The starting design is a 64-residue, three-helix minibinder set against a phage tail assembly protein from Parasphingorhabdus sp., possibly just one domain of it. All structures and binding effects here are computed, not measured.

Target sequence: MADTEYVLLHPVTVTFKNQQGEREESIDKVSIREPRGKDMRALNNVHGDIAMSMEMVERLTNLDRVFVDEMHAADLAGIGEIIEGFMVPGKLTG

Starting design: MSNWARLLVFFVYLRLKRKAGGNPDETIFLLEKEMRRAIRRYPDDDDLRRAFESILRRVREERQ

Predicted complex (target, then binder):
């Protein structure tokens, strides 16, 4: 019953704007939960492998899309490796 | 082909592409190796096989 923690190689800072000005939010790590059937069902309306992978990263990290959009490709691959392990433990690593 | 198989194989592809340093010939070699392992381990999983074949076709076409 454990979320897996992944420390970003490239921390992400996002600027949010509103009527009062700008607010910056930064993350240097993410917590990744295991996927459920509803997460996979959510992909039915998502087209393209990249879009599907980004949607799953967004859902399993519970991050606002803007953080995922700004992530370094190396970190996306690292998160993807963790997600891979959740989906089929031993199926492709055996 | 199920979304589960497509998503899994796409993440495998990203991992293998990074391992290959972006080299398309090495990526294809590693993908073919992983596909053979998957077919041996899960011979009745047609969705998994099709997902590997689909991504291999795209990588080969992009190399051209």

The binder's first helix makes most of the contact. Its Trp4, Leu7, Leu8 and Phe11 cover a largely nonpolar target surface that includes Met40, Met52, Met56, Ile83 and Met87, while its Phe10 rests on target Asp49, Ile50 and Ser53. Binder Arg6 and Arg58 form salt bridges with target Asp49, and binder Arg15 with target Glu84. Binder Arg41, Tyr42, Asp45 and Phe52 meet the target's C-terminal tail. Every substitution below is in the binder.

The first design changes tryptophan 4 to tyrosine and phenylalanine 11 to leucine, and predicted binding is much stronger. Tyr4 gives up contact with target Met40 and Val88 but stays on Met87, now hydrogen bonding to its backbone. Leu11 keeps target Ile83 and trades Ser53, Val57 and Gly80 for Glu84. The smaller side chains may let the helix seat better, though neither can be credited alone. This becomes the best design so far.

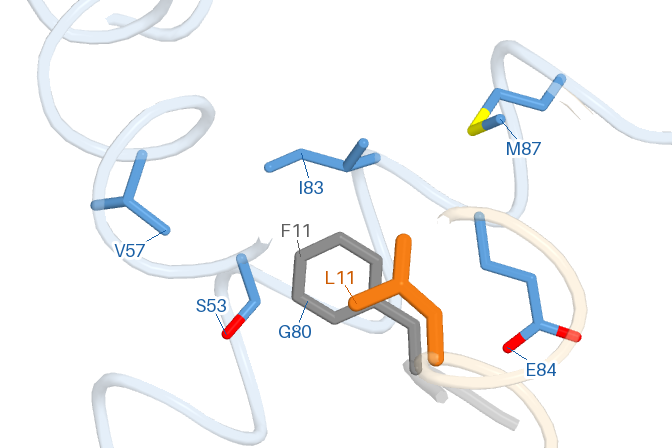
Phenylalanine 11 to leucine near target Ser53, Ile83 and Glu84, with the old side chain gray, the new one orange and target residues blue. Throughout, dashed lines are the polar contacts of just the one model drawn; the text follows the consensus of the predictions, so the two can differ.

Changing arginine 41 to tyrosine, in the second helix, leaves predicted binding about the same. Arg41 has no consistent target contact at this stage, and the new ring's packing against target Lys91 brings no clear benefit. Arginine stays.

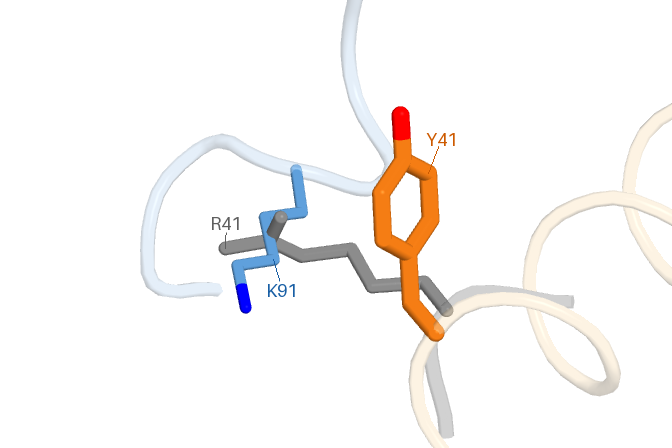
Arginine 41 to tyrosine beside target Lys91.

With arginine 6 to valine and valine 12 to lysine, predicted binding is much weaker, and the binder cannot be placed with confidence. Arg6 had lain on target Met52 and hydrogen bonded to the Val46 backbone, a bond valine's side chain cannot make. Lysine might seem a good partner for target Glu84, which Val12 touches, but its own effect is not isolated.

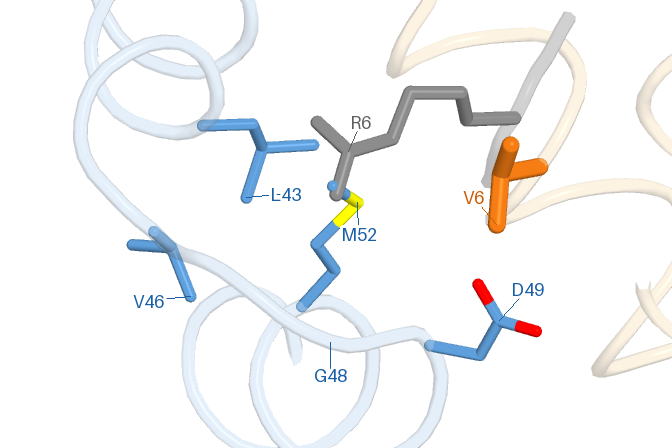
Arginine 6 to valine near target Val46, Asp49 and Met52.

Next come leucine 7 to tyrosine, valine 12 to histidine and arginine 18 to leucine. Predicted binding weakens sharply, with no reliable binding mode. Leu7 had nestled among target Leu43, Met52, Ser53, Met56 and Met87, where tyrosine may be too bulky. The design also removes Arg18's salt bridge to target Glu81 and puts a ring in place of Val12 beside target Glu84.

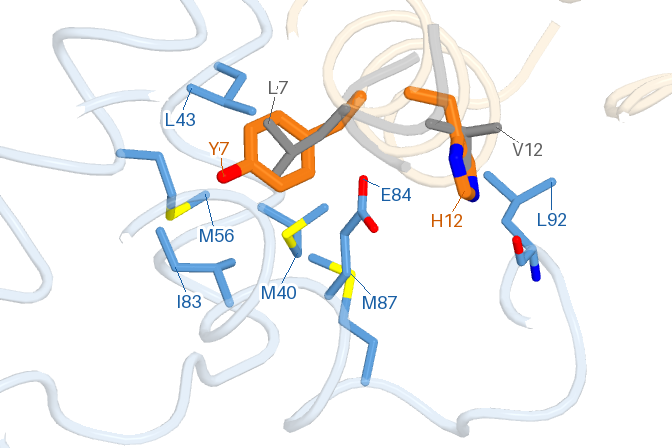
Leucine 7 to tyrosine and valine 12 to histidine near target Leu43, Met56, Glu84 and Met87.

Tyrosine 4 to phenylalanine, leucine 7 to phenylalanine and arginine 58 to tyrosine together make predicted binding far weaker and the complex uncertain. Position 4 loses the hydroxyl available to bond with target Met87, another ring takes Leu7's place, and the third helix loses its salt bridge to target Asp49. Any of these could matter.

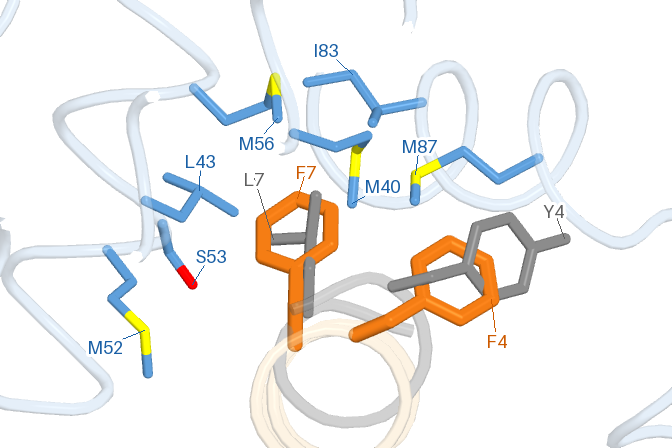
Leucine 7 and tyrosine 4, each to phenylalanine, near target Met40, Met52, Met56 and Met87.

For leucine 7 to asparagine with tyrosine 42 to glutamate, predicted binding is weaker. Asn7 remains in the pocket and hydrogen bonds to target Ser53 but loses Met56. Glu42, in a binder loop, contacts target Lys91, which Tyr42 only grazed. The new polar bonding probably does not repay the cost of placing an amide among methionines.

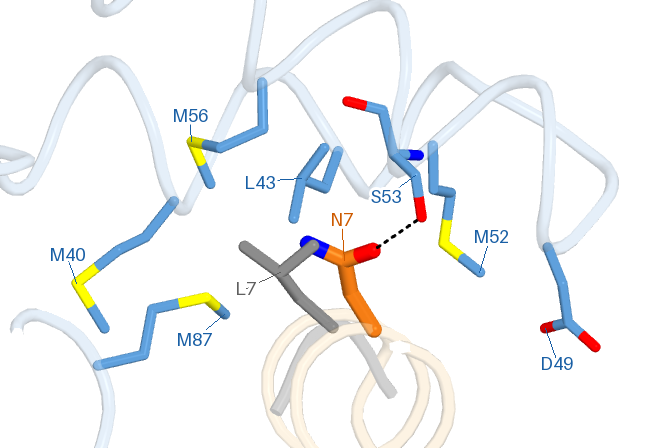
Leucine 7 to asparagine among target Leu43, Met52, Ser53, Met56 and Met87.

The single substitution glutamate 34 to alanine makes predicted binding stronger. Glu34, in the second helix, had no lasting target contact. Ala34 packs against target Leu92, and its backbone hydrogen bonds to that of Thr93. Binder Arg15, Lys33 and Arg37 also gain contacts with the tail, suggesting that a small, uncharged side chain gives it room to lie down. This is now the best design so far.

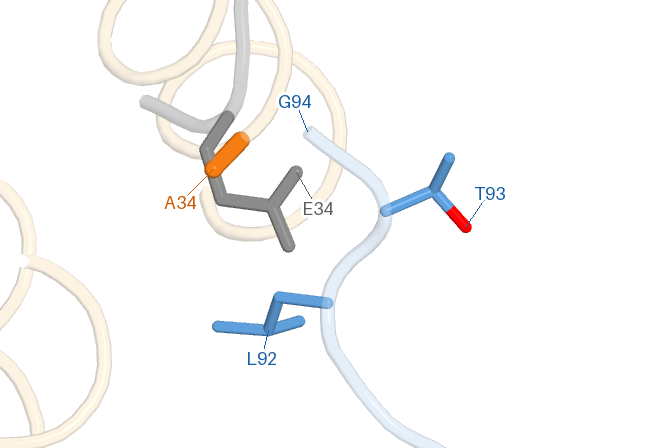
Glutamate 34 to alanine beside target Leu92, Thr93 and Gly94.

Phenylalanine 10 to serine with arginine 15 to histidine gives much weaker predicted binding and no dependable placement. Serine is too small to cover target Asp49, Ile50, Met52 and Ser53 as the ring did. Histidine, shorter and mostly neutral, is unlikely to keep Arg15's salt bridge to target Glu84.

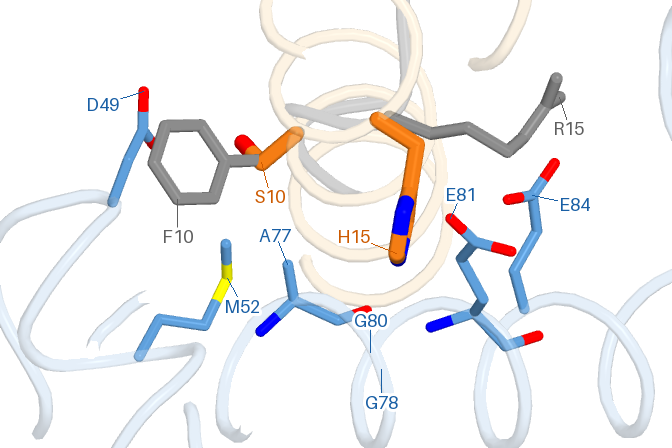
Arginine 15 to histidine and phenylalanine 10 to serine, laid onto the earlier design's pose near target Asp49, Met52, Glu81 and Glu84.

When tyrosine 4 goes to leucine and arginine 18 to lysine, predicted binding is again far weaker, and the arrangement is unresolved. Leucine's side chain cannot hydrogen bond to target Met87. Lysine keeps the charge of Arg18, which rested on target Ala77, so position 4 is the likelier cause, though this is not tested separately.

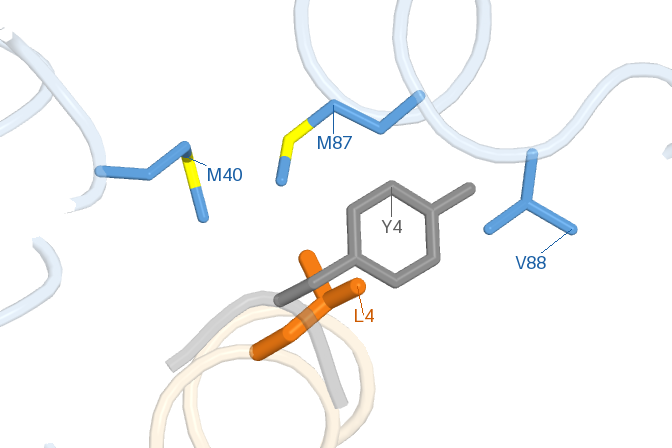
Tyrosine 4 to leucine near target Met40, Met87 and Val88.

Another design combines asparagine 3 to glutamate, arginine 6 to isoleucine and phenylalanine 52 to methionine. Predicted binding is much weaker, with no trustworthy structure. Asn3 had hydrogen bonded to target Asn44 and the Met40 backbone, and Arg6 to the Val46 backbone; neither replacement side chain normally donates such bonds. The ring of Phe52 is also removed from target Leu92.

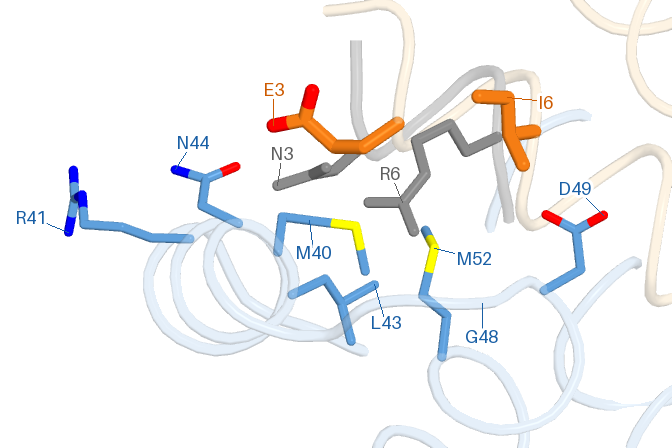
Asparagine 3 to glutamate and arginine 6 to isoleucine near target Met40, Asn44 and Met52.

Valine 12 to isoleucine leaves predicted binding essentially unchanged. Both residues pack against target Glu84, and the extra carbon finds no new partner, while binder Arg6, Arg15 and Arg41 each lose a contact. The substitution is not kept here.

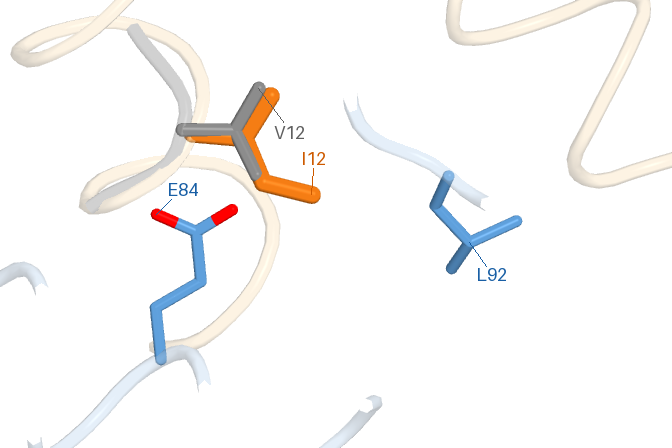
Valine 12 to isoleucine near target Glu84 and Leu92.

With leucine 8 to methionine, arginine 15 to leucine and leucine 30 to arginine, predicted binding becomes far weaker and the binder's position is in doubt. Leu8 had touched target Met87 and Val88, and Leu30 target Gly94. The clearest chemical loss is Arg15's positive charge beside target Glu81 and Glu84, although the other substitutions may contribute.

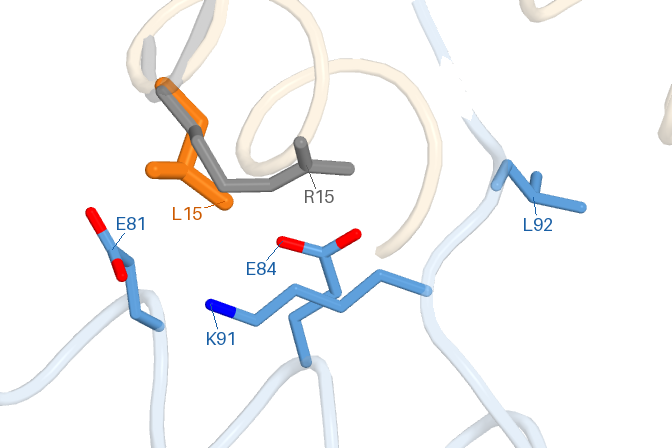
Arginine 15 to leucine, laid onto the earlier design's pose near target Glu81, Glu84, Lys91 and Leu92.

Phenylalanine 10 to arginine, on its own, makes predicted binding much weaker, and no convincing complex emerges. Arginine could in principle pair with target Asp49, but the patch formed with Ile50, Met52 and Ser53 appears to need a broad nonpolar face more than a complementary charge.

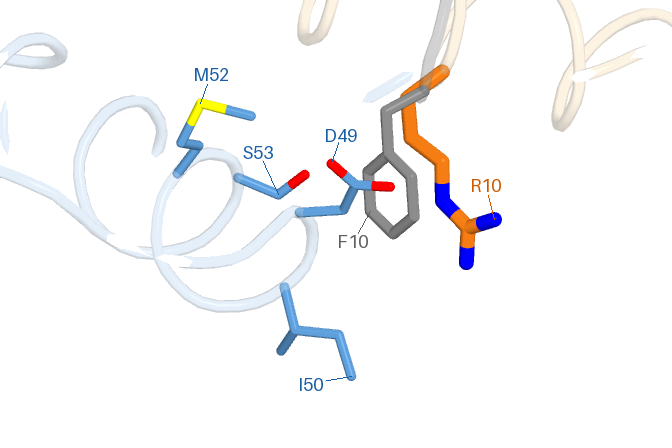
Phenylalanine 10 to arginine beside target Asp49, Ile50, Met52 and Ser53.

Pairing lysine 17 to serine with arginine 37 to glutamate gives stronger predicted binding. Position 17 has no regular target contact either way, and Glu37 only brushes target Leu92 and Thr93, against which Arg37 had packed. However, binder Arg41 gains packing on target Leu92 and a hydrogen bond to the Lys91 backbone. Glu37, one turn away, may help position that arginine. Both substitutions enter the best design so far.

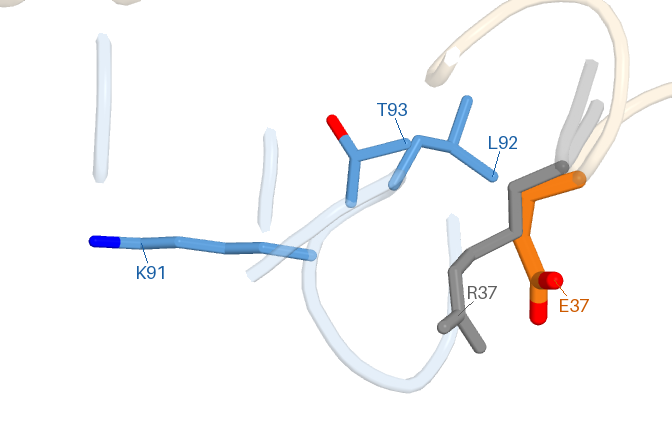
Arginine 37 to glutamate near target Lys91, Leu92 and Thr93.

Alanine 38 to glutamine with arginine 41 to serine leaves predicted binding far weaker. Ala38 had packed against target Leu92, as had Arg41, which also bonded to the backbone of Pro89, Gly90 and Lys91. Neither replacement holds a target contact. Arg41 was replaceable by tyrosine earlier, but it has since become more engaged with the tail.

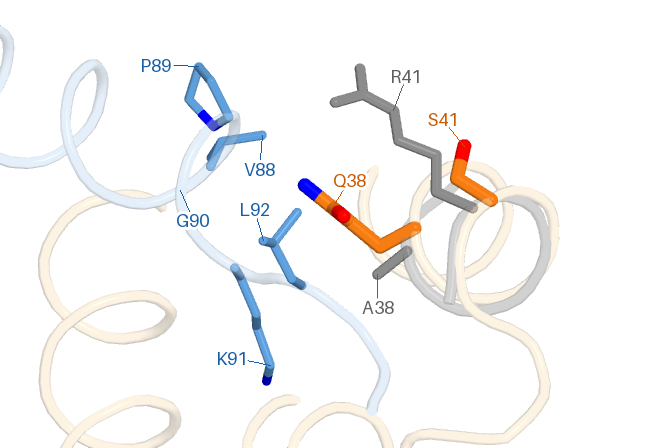
Arginine 41 to serine and alanine 38 to glutamine along target Pro89, Gly90, Lys91 and Leu92.

Under leucine 11 to methionine and glutamate 37 to arginine, predicted binding is markedly weaker. Met11 shifts from target Ile83 and Glu84 to Ser53 and Gly80. Arg37 contacts target Leu92 and Thr93, but binder Arg41 loses much of its grip on the tail. That fits a supporting role for Glu37, though the shift at position 11 may also be costly.

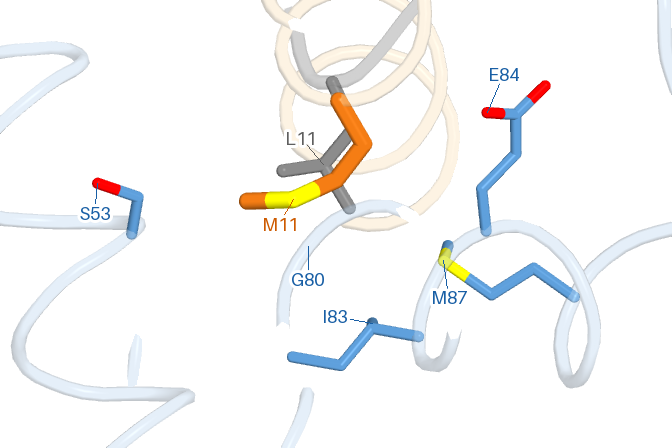
Leucine 11 to methionine near target Ser53, Gly80, Ile83 and Glu84.

Phenylalanine 10 to methionine with leucine 30 to tyrosine yields weaker predicted binding. Met10 keeps target Asp49 and Met52 but loses Ile50 and Ser53. Position 30 only skims the tail's end with either residue, so reduced coverage at position 10 is the more plausible explanation.

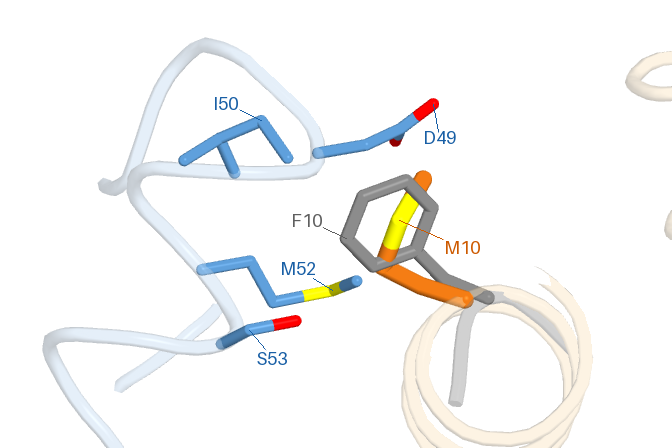
Phenylalanine 10 to methionine beside target Asp49, Ile50, Met52 and Ser53.

Valine 12 to isoleucine returns alongside leucine 14 to glutamine and isoleucine 55 to methionine, and predicted binding is stronger. Ile12 still meets target Glu84, position 14 stays clear of the target, and Met55 makes only glancing contact with target Asp49. Binder Tyr4 gains target Met40, and binder Tyr42 gains target Val88. The substituted residues' own contacts do not explain the gain, and Ile12 alone was neutral earlier. All three join the best design so far.

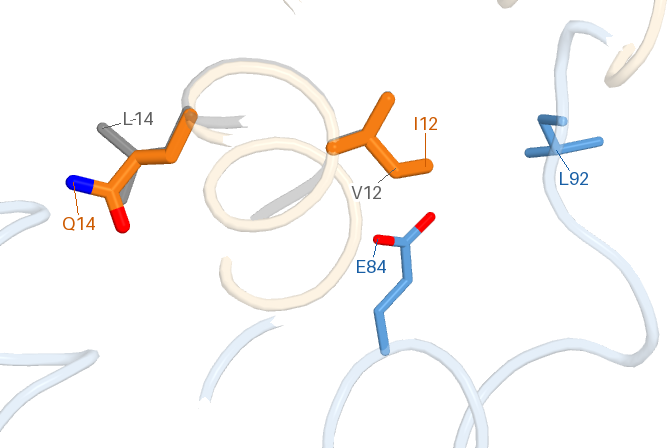
Valine 12 to isoleucine and leucine 14 to glutamine, shown with target Glu84 and Leu92.

With phenylalanine 10 to leucine and alanine 38 to threonine, predicted binding is weaker. Leu10 touches target Asp49 and Met52 but misses the ring's contacts with Ile50 and Ser53. Both Thr38 and binder Ala34 lose contact with target Leu92, suggesting that the branched threonine pushes the tail away. Neither substitution is kept.

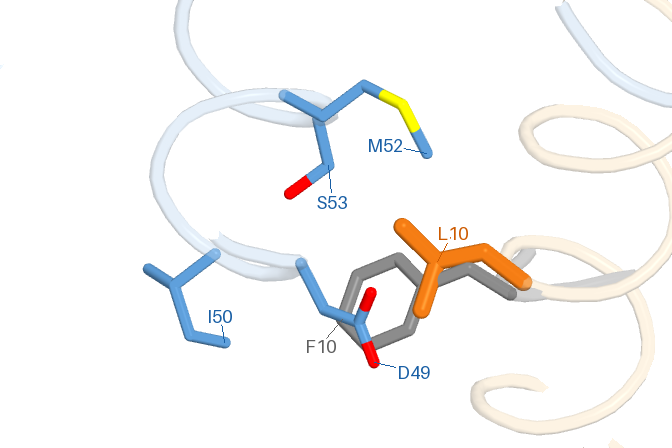
Phenylalanine 10 to leucine beside target Asp49, Ile50, Met52 and Ser53.

The best design overall carries Tyr4, Leu11, Ile12, Gln14, Ser17, Ala34, Glu37 and Met55. Its predicted binding is far stronger than the starting design's, and its interface is modelled with confidence.

Final design: MSNYARLLVFLIYQRLSRKAGGNPDETIFLLEKAMREAIRRYPDDDDLRRAFESMLRRVREERQ

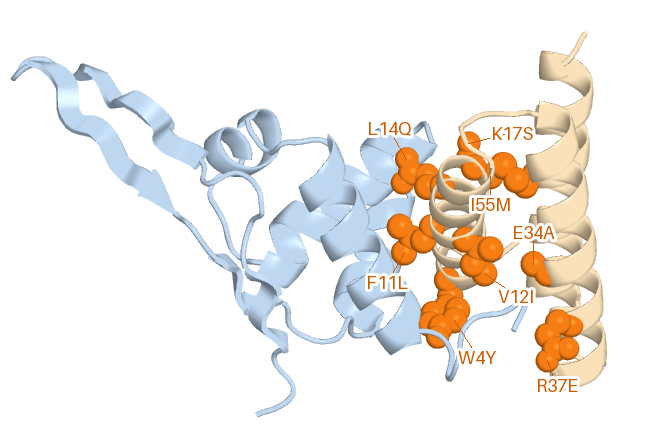
The whole final complex, with the target pale blue, the binder pale orange and side chains that differ from the start as orange spheres.

Against this target, the predictions favor a closely fitted first helix: tyrosine at 4 to bond with target Met87, leucine at 7 in the methionine-rich pocket, phenylalanine at 10 across target Asp49, Ile50 and Ser53, and leucine at 11 against target Ile83. Around this core they favor keeping the binder's Asn3, Arg6 and Leu8, along with arginines at 15, 18 and 58 for target Glu84, Glu81 and Asp49. On the second helix they favor alanines at 34 and 38 to receive target Leu92, and arginine at 41 to bond with the tail's backbone, with glutamate at 37 as possible support.

The predictions argue against rings or polar groups at 7, smaller or charged residues at 10, larger ones at 38, and loss of the arginine at 15. Most of this rests on combined substitutions; the most direct evidence is for alanine at 34 and against arginine at 10.